The target is 5-formyltetrahydrofolate cyclo-ligase from Cyanobacteriota.

Target sequence: MSFTSDMGDKESQRRSLLKARQAMPQRIRAEKSARICQHIQNWAVFGQSRLTLAYCTSNAEPDLSLLLQQPRSWGLPRCEGKTLTWHQWYPDSPWALRPGVYGITEPDPDSPLVDPDKVDLILVPCIACDVSGYRLGYGGGYYDRMFSNSIWADKPTIGVVFEYARVPQLPRDIWDIPLDGICTESGFFFRR

Starting minibinder: SEEEIMELIERLDEFTQSMQQYLLQSPNPNPEPLRKFKRKERELRRELREELEEEEEEEEEEEQ

Predicted starting complex, target first:
């Protein structure tokens, strides 16, 4: 009985945190998203990044549109089965962004793939992150499988959440791999 | 022993946190030392995990 309650507790946490995120007025989300973009824009690691993986905003996530408009190389994800594929993208790309299977904007499937060796920063969408760098994802395991792959596992990773979703502690396994830090509208918090 | 392995994992995690804070907050960051360290940390975690699994198997065999 106790073992199944751990899975139920995570699902309950997801629902509660998503409900709180969706209840935030859109104007407030936009203001906080702009501050998040400003913090990342002013961060030296981002300024020196040659290829940053990001995400297309959905489900009332922090909106990175202001950041993505910068004239630089980006990687954006598509869901393919159980994994993410990463495609090159930049402002004014001839490859239009498209609606995906779950209504989430995705890169054109014919656009060039990202070369993983060139990636030097990953911005990770989360429902929540804790102060030790562990994250609560959407339950599909896409980023967990990604970071189990050695090709991605050594890249600098920053979770992107609103401050209310930076929590003291999330359930974790000793073998889980934490993110290197978190960015919220309040700034950067590197894991401790 | 399991306790020793768990303590080593905790110490490795503390050292990794210190390296990450130092390297990621630099005004002129160089991410390559962090990436090299993370590769080695992942290798060590895998080795410790394997050693723990071997100790659990040996303890089960000895109890028979």
């Amino acid at each position: 009985m106790s073992f199944t309650s751990d899975m139920g507790d995570k699902e309950s946490q997801r629902r509660s945190l998503l409900k709180a995120r969706q209840a935030m007025p859109q104007r407030i989300r936009a203001e906080k998203s702009a501050r998040i973009c400003q913090h990342i824009q002013n961060w030296a690691v981002f300024g020196q990044s040659r290829l940053t993986l990001a995400y297309c905003t959905s489900n009332a996530e922090p909106d990175l549109s202001l950041l993505l408009q910068q004239p630089r190389s980006w990687g954006l994800p598509r869901c393919e089965g159980k994994t993410l594929t990463w495609h090159q993208w930049y402002p004014d790309s001839p490859w239009a962004l498209r609606p995906g299977v779950y209504g989430i904007t995705e890169p054109d499937p014919d656009s060039p793939l990202v070369d993983p060796d060139k990636v030097d920063l990953i911005l990770v969408p989360c429902i929540a992150c804790d102060v030790s760098g562990y994250r609560l994802g959407y339950g599909g395991g896409y980023y967990d499988r990604m970071f189990s792959n050695s090709i991605w596992a050594d890249k600098p990773t920053i979770g992107v959440v609103f401050e209310y979703a930076r929590v003291p502690q999330l359930p974790r396994d000793i073998w889980d791999i934490p993110l290197d830090g978190i960015c919220t509208e309040s700034g950067f918090f590197f894991r401790r | 022993s399991e306790e020793e392995i768990m303590e080593l994992i905790e110490r490795l995690d503390e050292f990794t946190q210190s390296m990450q804070q130092y390297l990621l907050q630099s005004p002129n960051p160089n991410p390559e030392p962090l990436r090299k360290f993370k590769r080695k940390e992942r290798e060590l975690r895998r080795e410790l995990r394997e050693e723990l699994e071997e100790e659990e198997e040996e303890e089960e065999e000895e109890e028979q």

Every structure and binding outcome here comes from computation, not experiment.

## Candidate 1

Q: What happens when the starting binder, our first template, takes Q to E at position 21, N to G at 28 and R to E at 39?

A: The set is predicted to be harmful, leaving no reliable binding pose. Binder Q21 and N28 had hydrogen-bonded to the target's R191 backbone and Q48, respectively. Binder R39 had formed a salt bridge with target D154, which glutamate would probably repel.

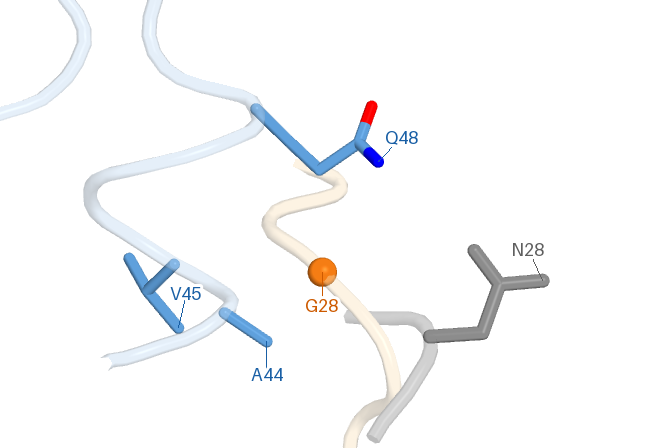
N to G at position 28 beside target A44, V45 and Q48, with the old side chain gray, the new orange and the target blue. Only one of the repeated predictions is pictured each time, with dashes for its possible hydrogen bonds; the text counts only contacts that most of the models share.

## Candidate 2

Q: What about Q to Y at position 17, Q to S at 25, P to E at 31 and R to M at 39?

A: These edits are predicted to be harmful, and placement becomes uncertain. Binder Q17 had lain against target R191 and R192, and Q25 against target F190. Uncharged methionine cannot keep the salt bridge to target D154, one possible cause among several.

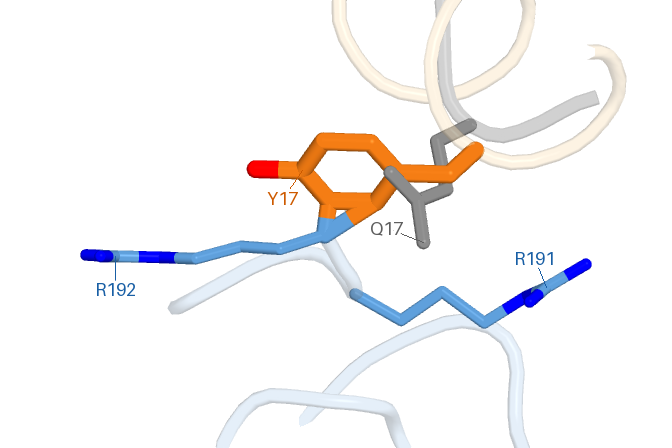
Q to Y at position 17, with target R191 and R192.

## Candidate 3

Q: How does the binder fare with P to Q at position 27 and P to F at 31?

A: The pair is predicted to be helpful and becomes the template. Position 27, in the binder's loop, still only grazes the target. At the start of helix 2, P31 had no stable contact, whereas F31 reaches target V45 and P156. Covering that nonpolar patch plausibly outweighs the contacts lost along helix 1.

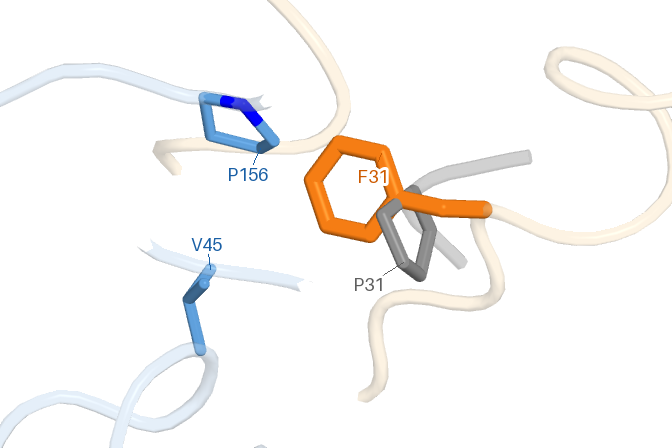
P to F at position 31, with target V45 and P156.

## Candidate 4

Q: What follows from Q to N at position 17, Q to E at 21, N to K at 28 and R to L at 49?

A: Predicted to be helpful, all four are carried forward. Binder N17 keeps a hydrogen bond to target R191 and nestles against it and R192. E21 trades hydrogen bonds with target D180 for contact with F190, while K28 gives up the bond to target Q48. Where R49 had no lasting partner, leucine meets target I174 and W175, a good hydrophobic match, though no edit earns sole credit.

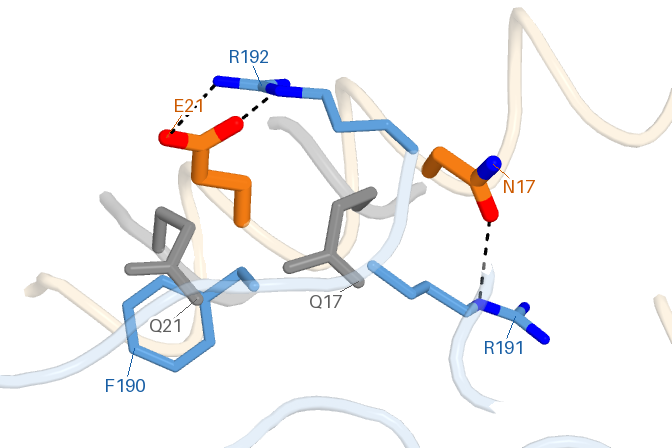
Q to N at position 17 and Q to E at 21 near target F190, R191 and R192, with the old binder overlaid on the new pose.

## Candidate 5

Q: What is the effect of E to W at position 21, L to M at 24, R to N at 42 and E to M at 50?

A: The combination is predicted to be harmless but no better, so the template stays. The pose shifts, with binder W21 adding contact with target R192, and M24 with target I158 and D180. N42 loses the salt bridge to target D154, and M50 finds no partner. Gains and losses may cancel.

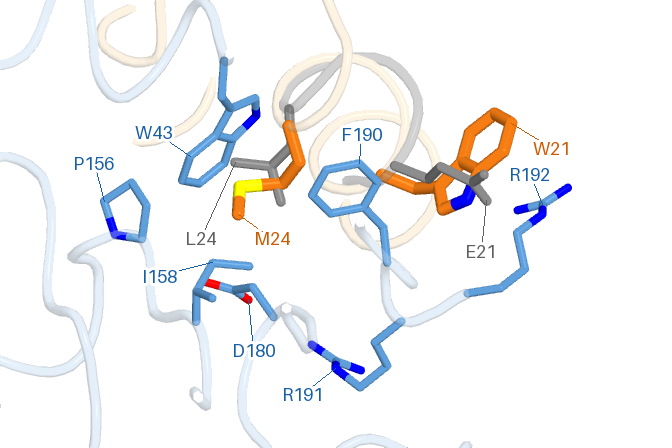
L to M at position 24 and E to W at 21, with target W43, P156, I158, D180 and F190 to R192.

## Candidate 6

Q: What do P to A at position 29 and R to K at 45 do?

A: Together they are predicted to be very harmful, with no dependable pose. The binder's loop residue P29 had rested on target A44, V45 and Q48, while R45 only skimmed target Y134 and I174. These contacts do not reveal which edit is responsible.

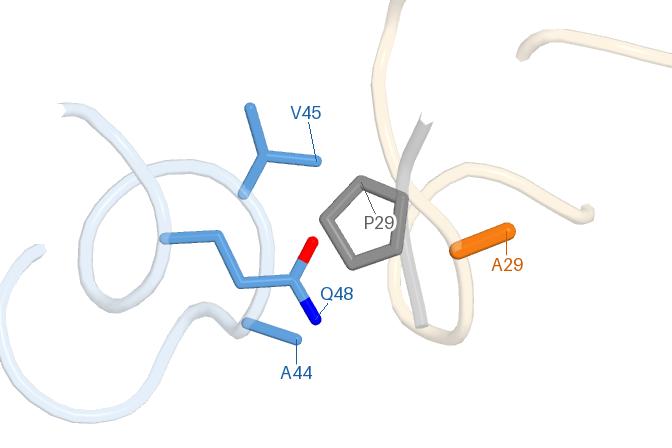
P to A at position 29, with target A44, V45 and Q48.

## Candidate 7

Q: How about I to D at position 9 and E to G at 21?

A: This pair is predicted to be harmless, and the template is unchanged. Binder I9 had just brushed target I174, whereas D9 forms a salt bridge with target R172. Glycine at 21 gives up most contact with target F190, perhaps offsetting that gain.

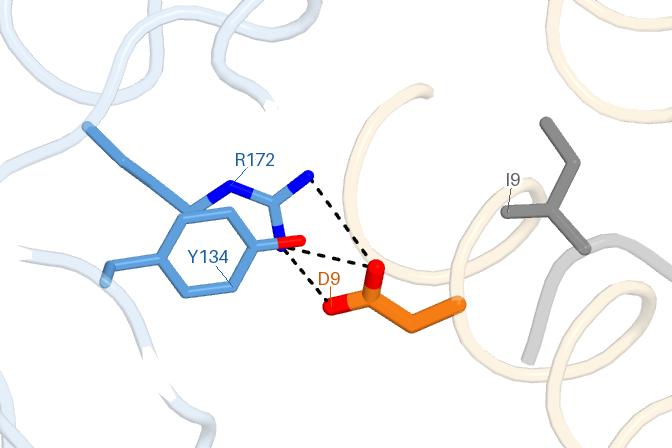
I to D at position 9 near target Y134 and R172, with the old binder overlaid on the new pose.

## Candidate 8

Q: What comes of L to V at positions 34 and 49?

A: The edits are predicted to be strongly harmful, and no convincing pose remains. On helix 2, binder L34 had touched target P156, and L49 target I174 and W175. Valine is shorter and less suited to helices, so reach or helix stability may suffer.

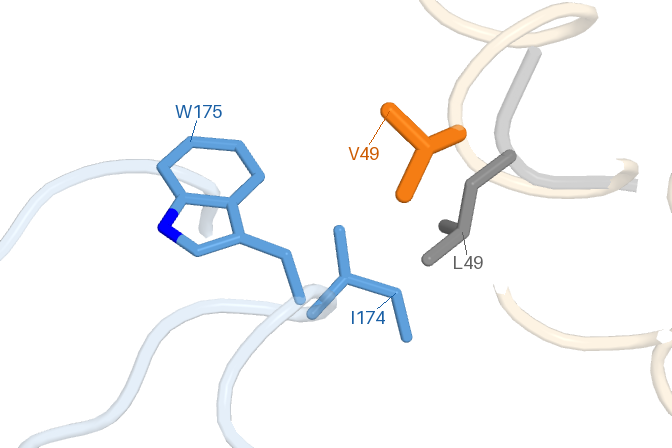
L to V at position 49, with target I174 and W175.

## Candidate 9

Q: What happens with L to F at position 24 and R to F at 45?

A: This candidate is predicted to be very harmful and has no trustworthy pose. Binder L24, late in helix 1, had sat among target W43, P156 and F190, its backbone hydrogen-bonded to W43. A rigid ring may crowd that site, though the edit at the more peripheral 45 could also matter.

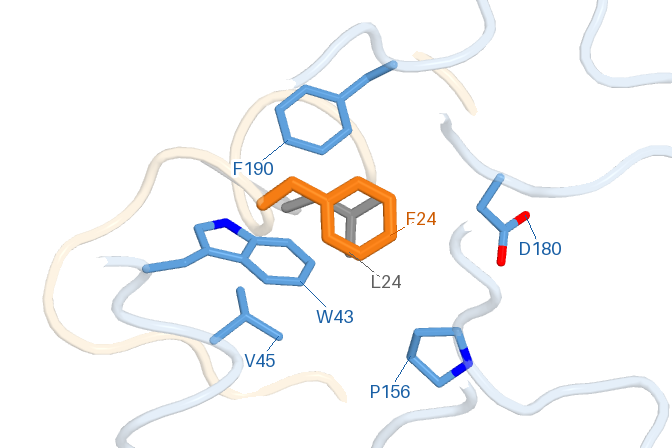
L to F at position 24, with target W43, V45, P156, D180 and F190.

## Candidate 10

Q: What about L to I at position 24, L to F at 49, E to S at 50 and E to N at 53?

A: The group is predicted to be severely harmful, leaving the pose unresolved. Isoleucine branches near the backbone and may fit poorly beside target W43. The other edits alter binder residues around target W175, including E53, which had hydrogen-bonded to it.

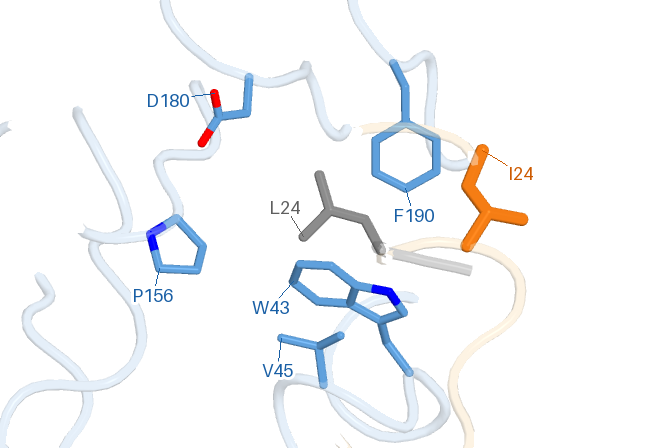
L to I at position 24, overlaid on the template's pose, with target W43, V45, P156, D180 and F190.

## Candidate 11

Q: What results from R to K at position 35, K to D at 38, R to S at 42 and E to K at 50?

A: These are predicted to be highly harmful, with no credible pose. Binder R35, K38 and R42 had formed salt bridges with target D120, D180 and D154, respectively. K38 had also hydrogen-bonded to the target backbone at A153 and K155. Aspartate there would probably be repelled by the nearby acids.

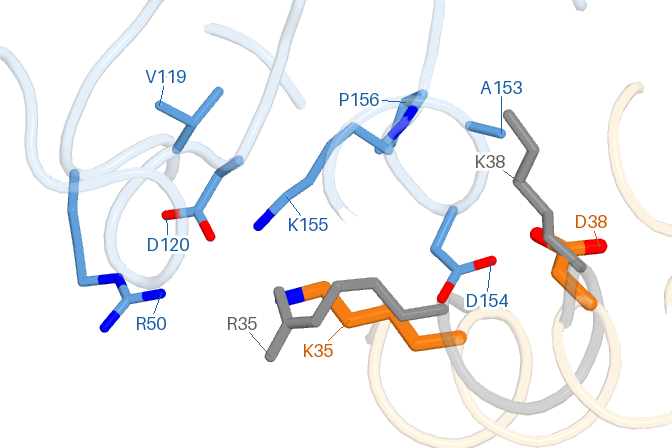
R to K at position 35 and K to D at 38, overlaid on the template's pose, with target R50, V119, D120 and A153 to P156.

## Candidate 12

Q: How do L to M at position 24, Q to L at 27 and R to N at 39 fare?

A: The trio is predicted to be very harmful, and the binder cannot be placed reliably. M24 was tolerated in candidate 5, and Q27 had only grazed target A44. Suspicion therefore falls on losing binder R39's salt bridge to target D154.

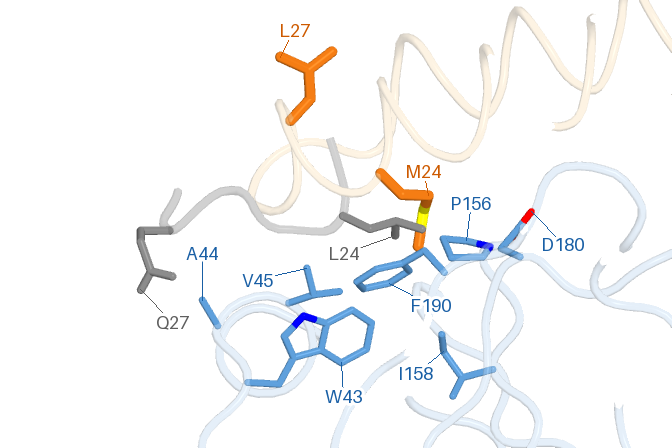
L to M at position 24 and Q to L at 27, with target W43 to V45, P156, I158, D180 and F190.

## Candidate 13

Q: What follows from E to A at position 21, L to H at 24, R to N at 42 and R to F at 45?

A: Again without a clear pose, the set is predicted to be strongly harmful. Earlier candidates tolerated N42 and a small residue at 21. That points toward binder H24, a polar ring between target W43 and F190, or toward F45.

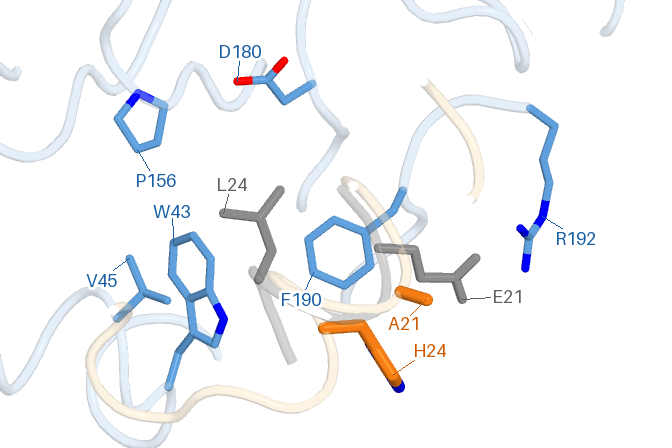
L to H at position 24 and E to A at 21, overlaid on the template's pose, with target W43, V45, P156, D180, F190 and R192.

## Candidate 14

Q: What is the effect of Q to M at position 20, Q to T at 25 and R to E at 46?

A: These edits are predicted to be very helpful and form the new template. Binder M20 lies against target D180, replacing glutamine's hydrogen bonds to D180 and R191. T25 keeps contact with target F190, and E46 loses a faint touch on target W175. The contacts do not explain so large a gain.

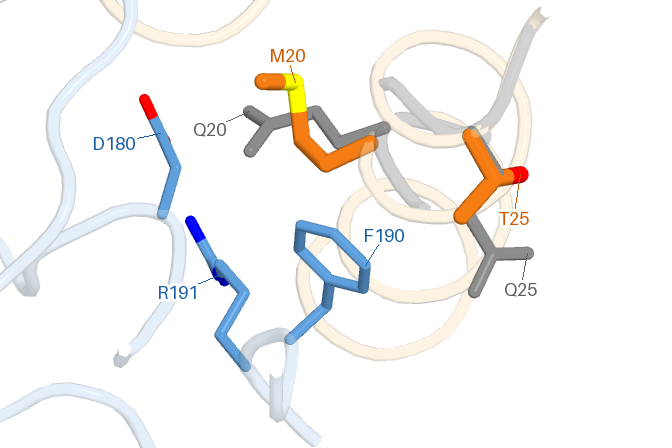
Q to M at position 20 and Q to T at 25, with target D180, F190 and R191.

## Candidate 15

Q: What do L to M at position 24 and L to S at 52 do?

A: The pair is predicted to be very harmful. Binder M24 keeps target W43 and F190 but exchanges V45 for D180, while position 52 remains marginal. Elsewhere, binder F31 loses target Q48 and S49, and M6 loses target I174. Those losses may matter, but M24's earlier tolerance leaves the cause uncertain.

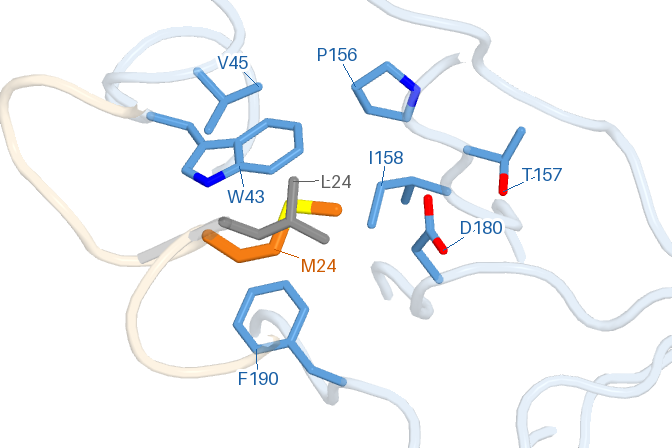
L to M at position 24, with target W43, V45, P156 to I158, D180 and F190.

## Candidate 16

Q: What about Y to K at position 22, P to A at 29, E to M at 41 and E to R at 50?

A: The set is predicted to be harmless, and the template stands. Binder positions 22, 41 and 50 have little or no target contact before or after. A29 loses target A44 but keeps V45 and Q48, adding a backbone hydrogen bond to Q48. Proline thus seems dispensable here, hinting that K45 contributed to candidate 6's result.

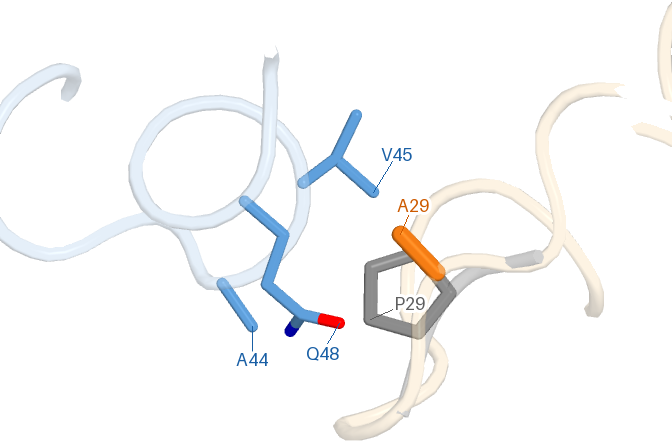
P to A at position 29, with target A44, V45 and Q48.

## What the target wants

The best design is candidate 14, which also carries the edits of candidates 3 and 4 and is predicted to bind far better than the start.

Final sequence: SEEEIMELIERLDEFTNSMMEYLLTSQKPNFEPLRKFKRKERELREELLEELEEEEEEEEEEEQ

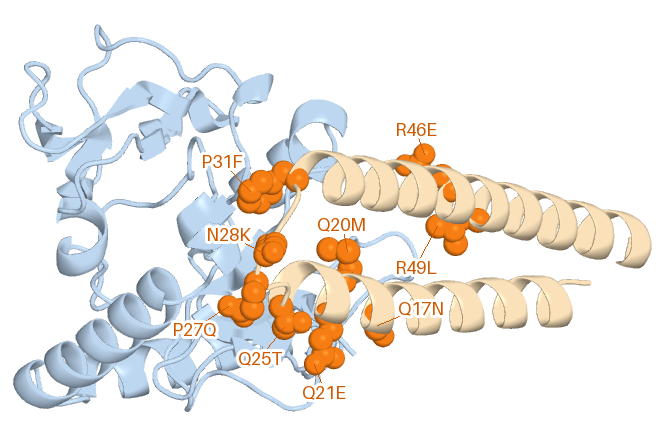
The final complex, with the target pale blue, the binder pale orange and side chains that differ from the start as orange spheres.

The predictions favor a hydrophobic core: binder L24 against target W43, V45 and F190, F31 against target V45 and P156, and L34 against target P156. Farther along helix 2, they favor L49 on target I174 and W175, with E53 hydrogen-bonding to W175. On helix 1, the preferred combination is N17, M20 and T25, facing target R191, D180 and F190, respectively.

They also favor positive side chains at binder positions 35, 38 and 39 for target D120, D180 and D154. Binder R45, which finally hydrogen-bonds to the backbone of target I174, looks worth keeping, while positions 21, 29, 42 and 50 appear more flexible.

The predictions argue against rings or isoleucine at binder position 24, valine at 34 and 49, an acid at 38, and replacing R39. Because every edit came with others, these preferences for single positions remain inferences.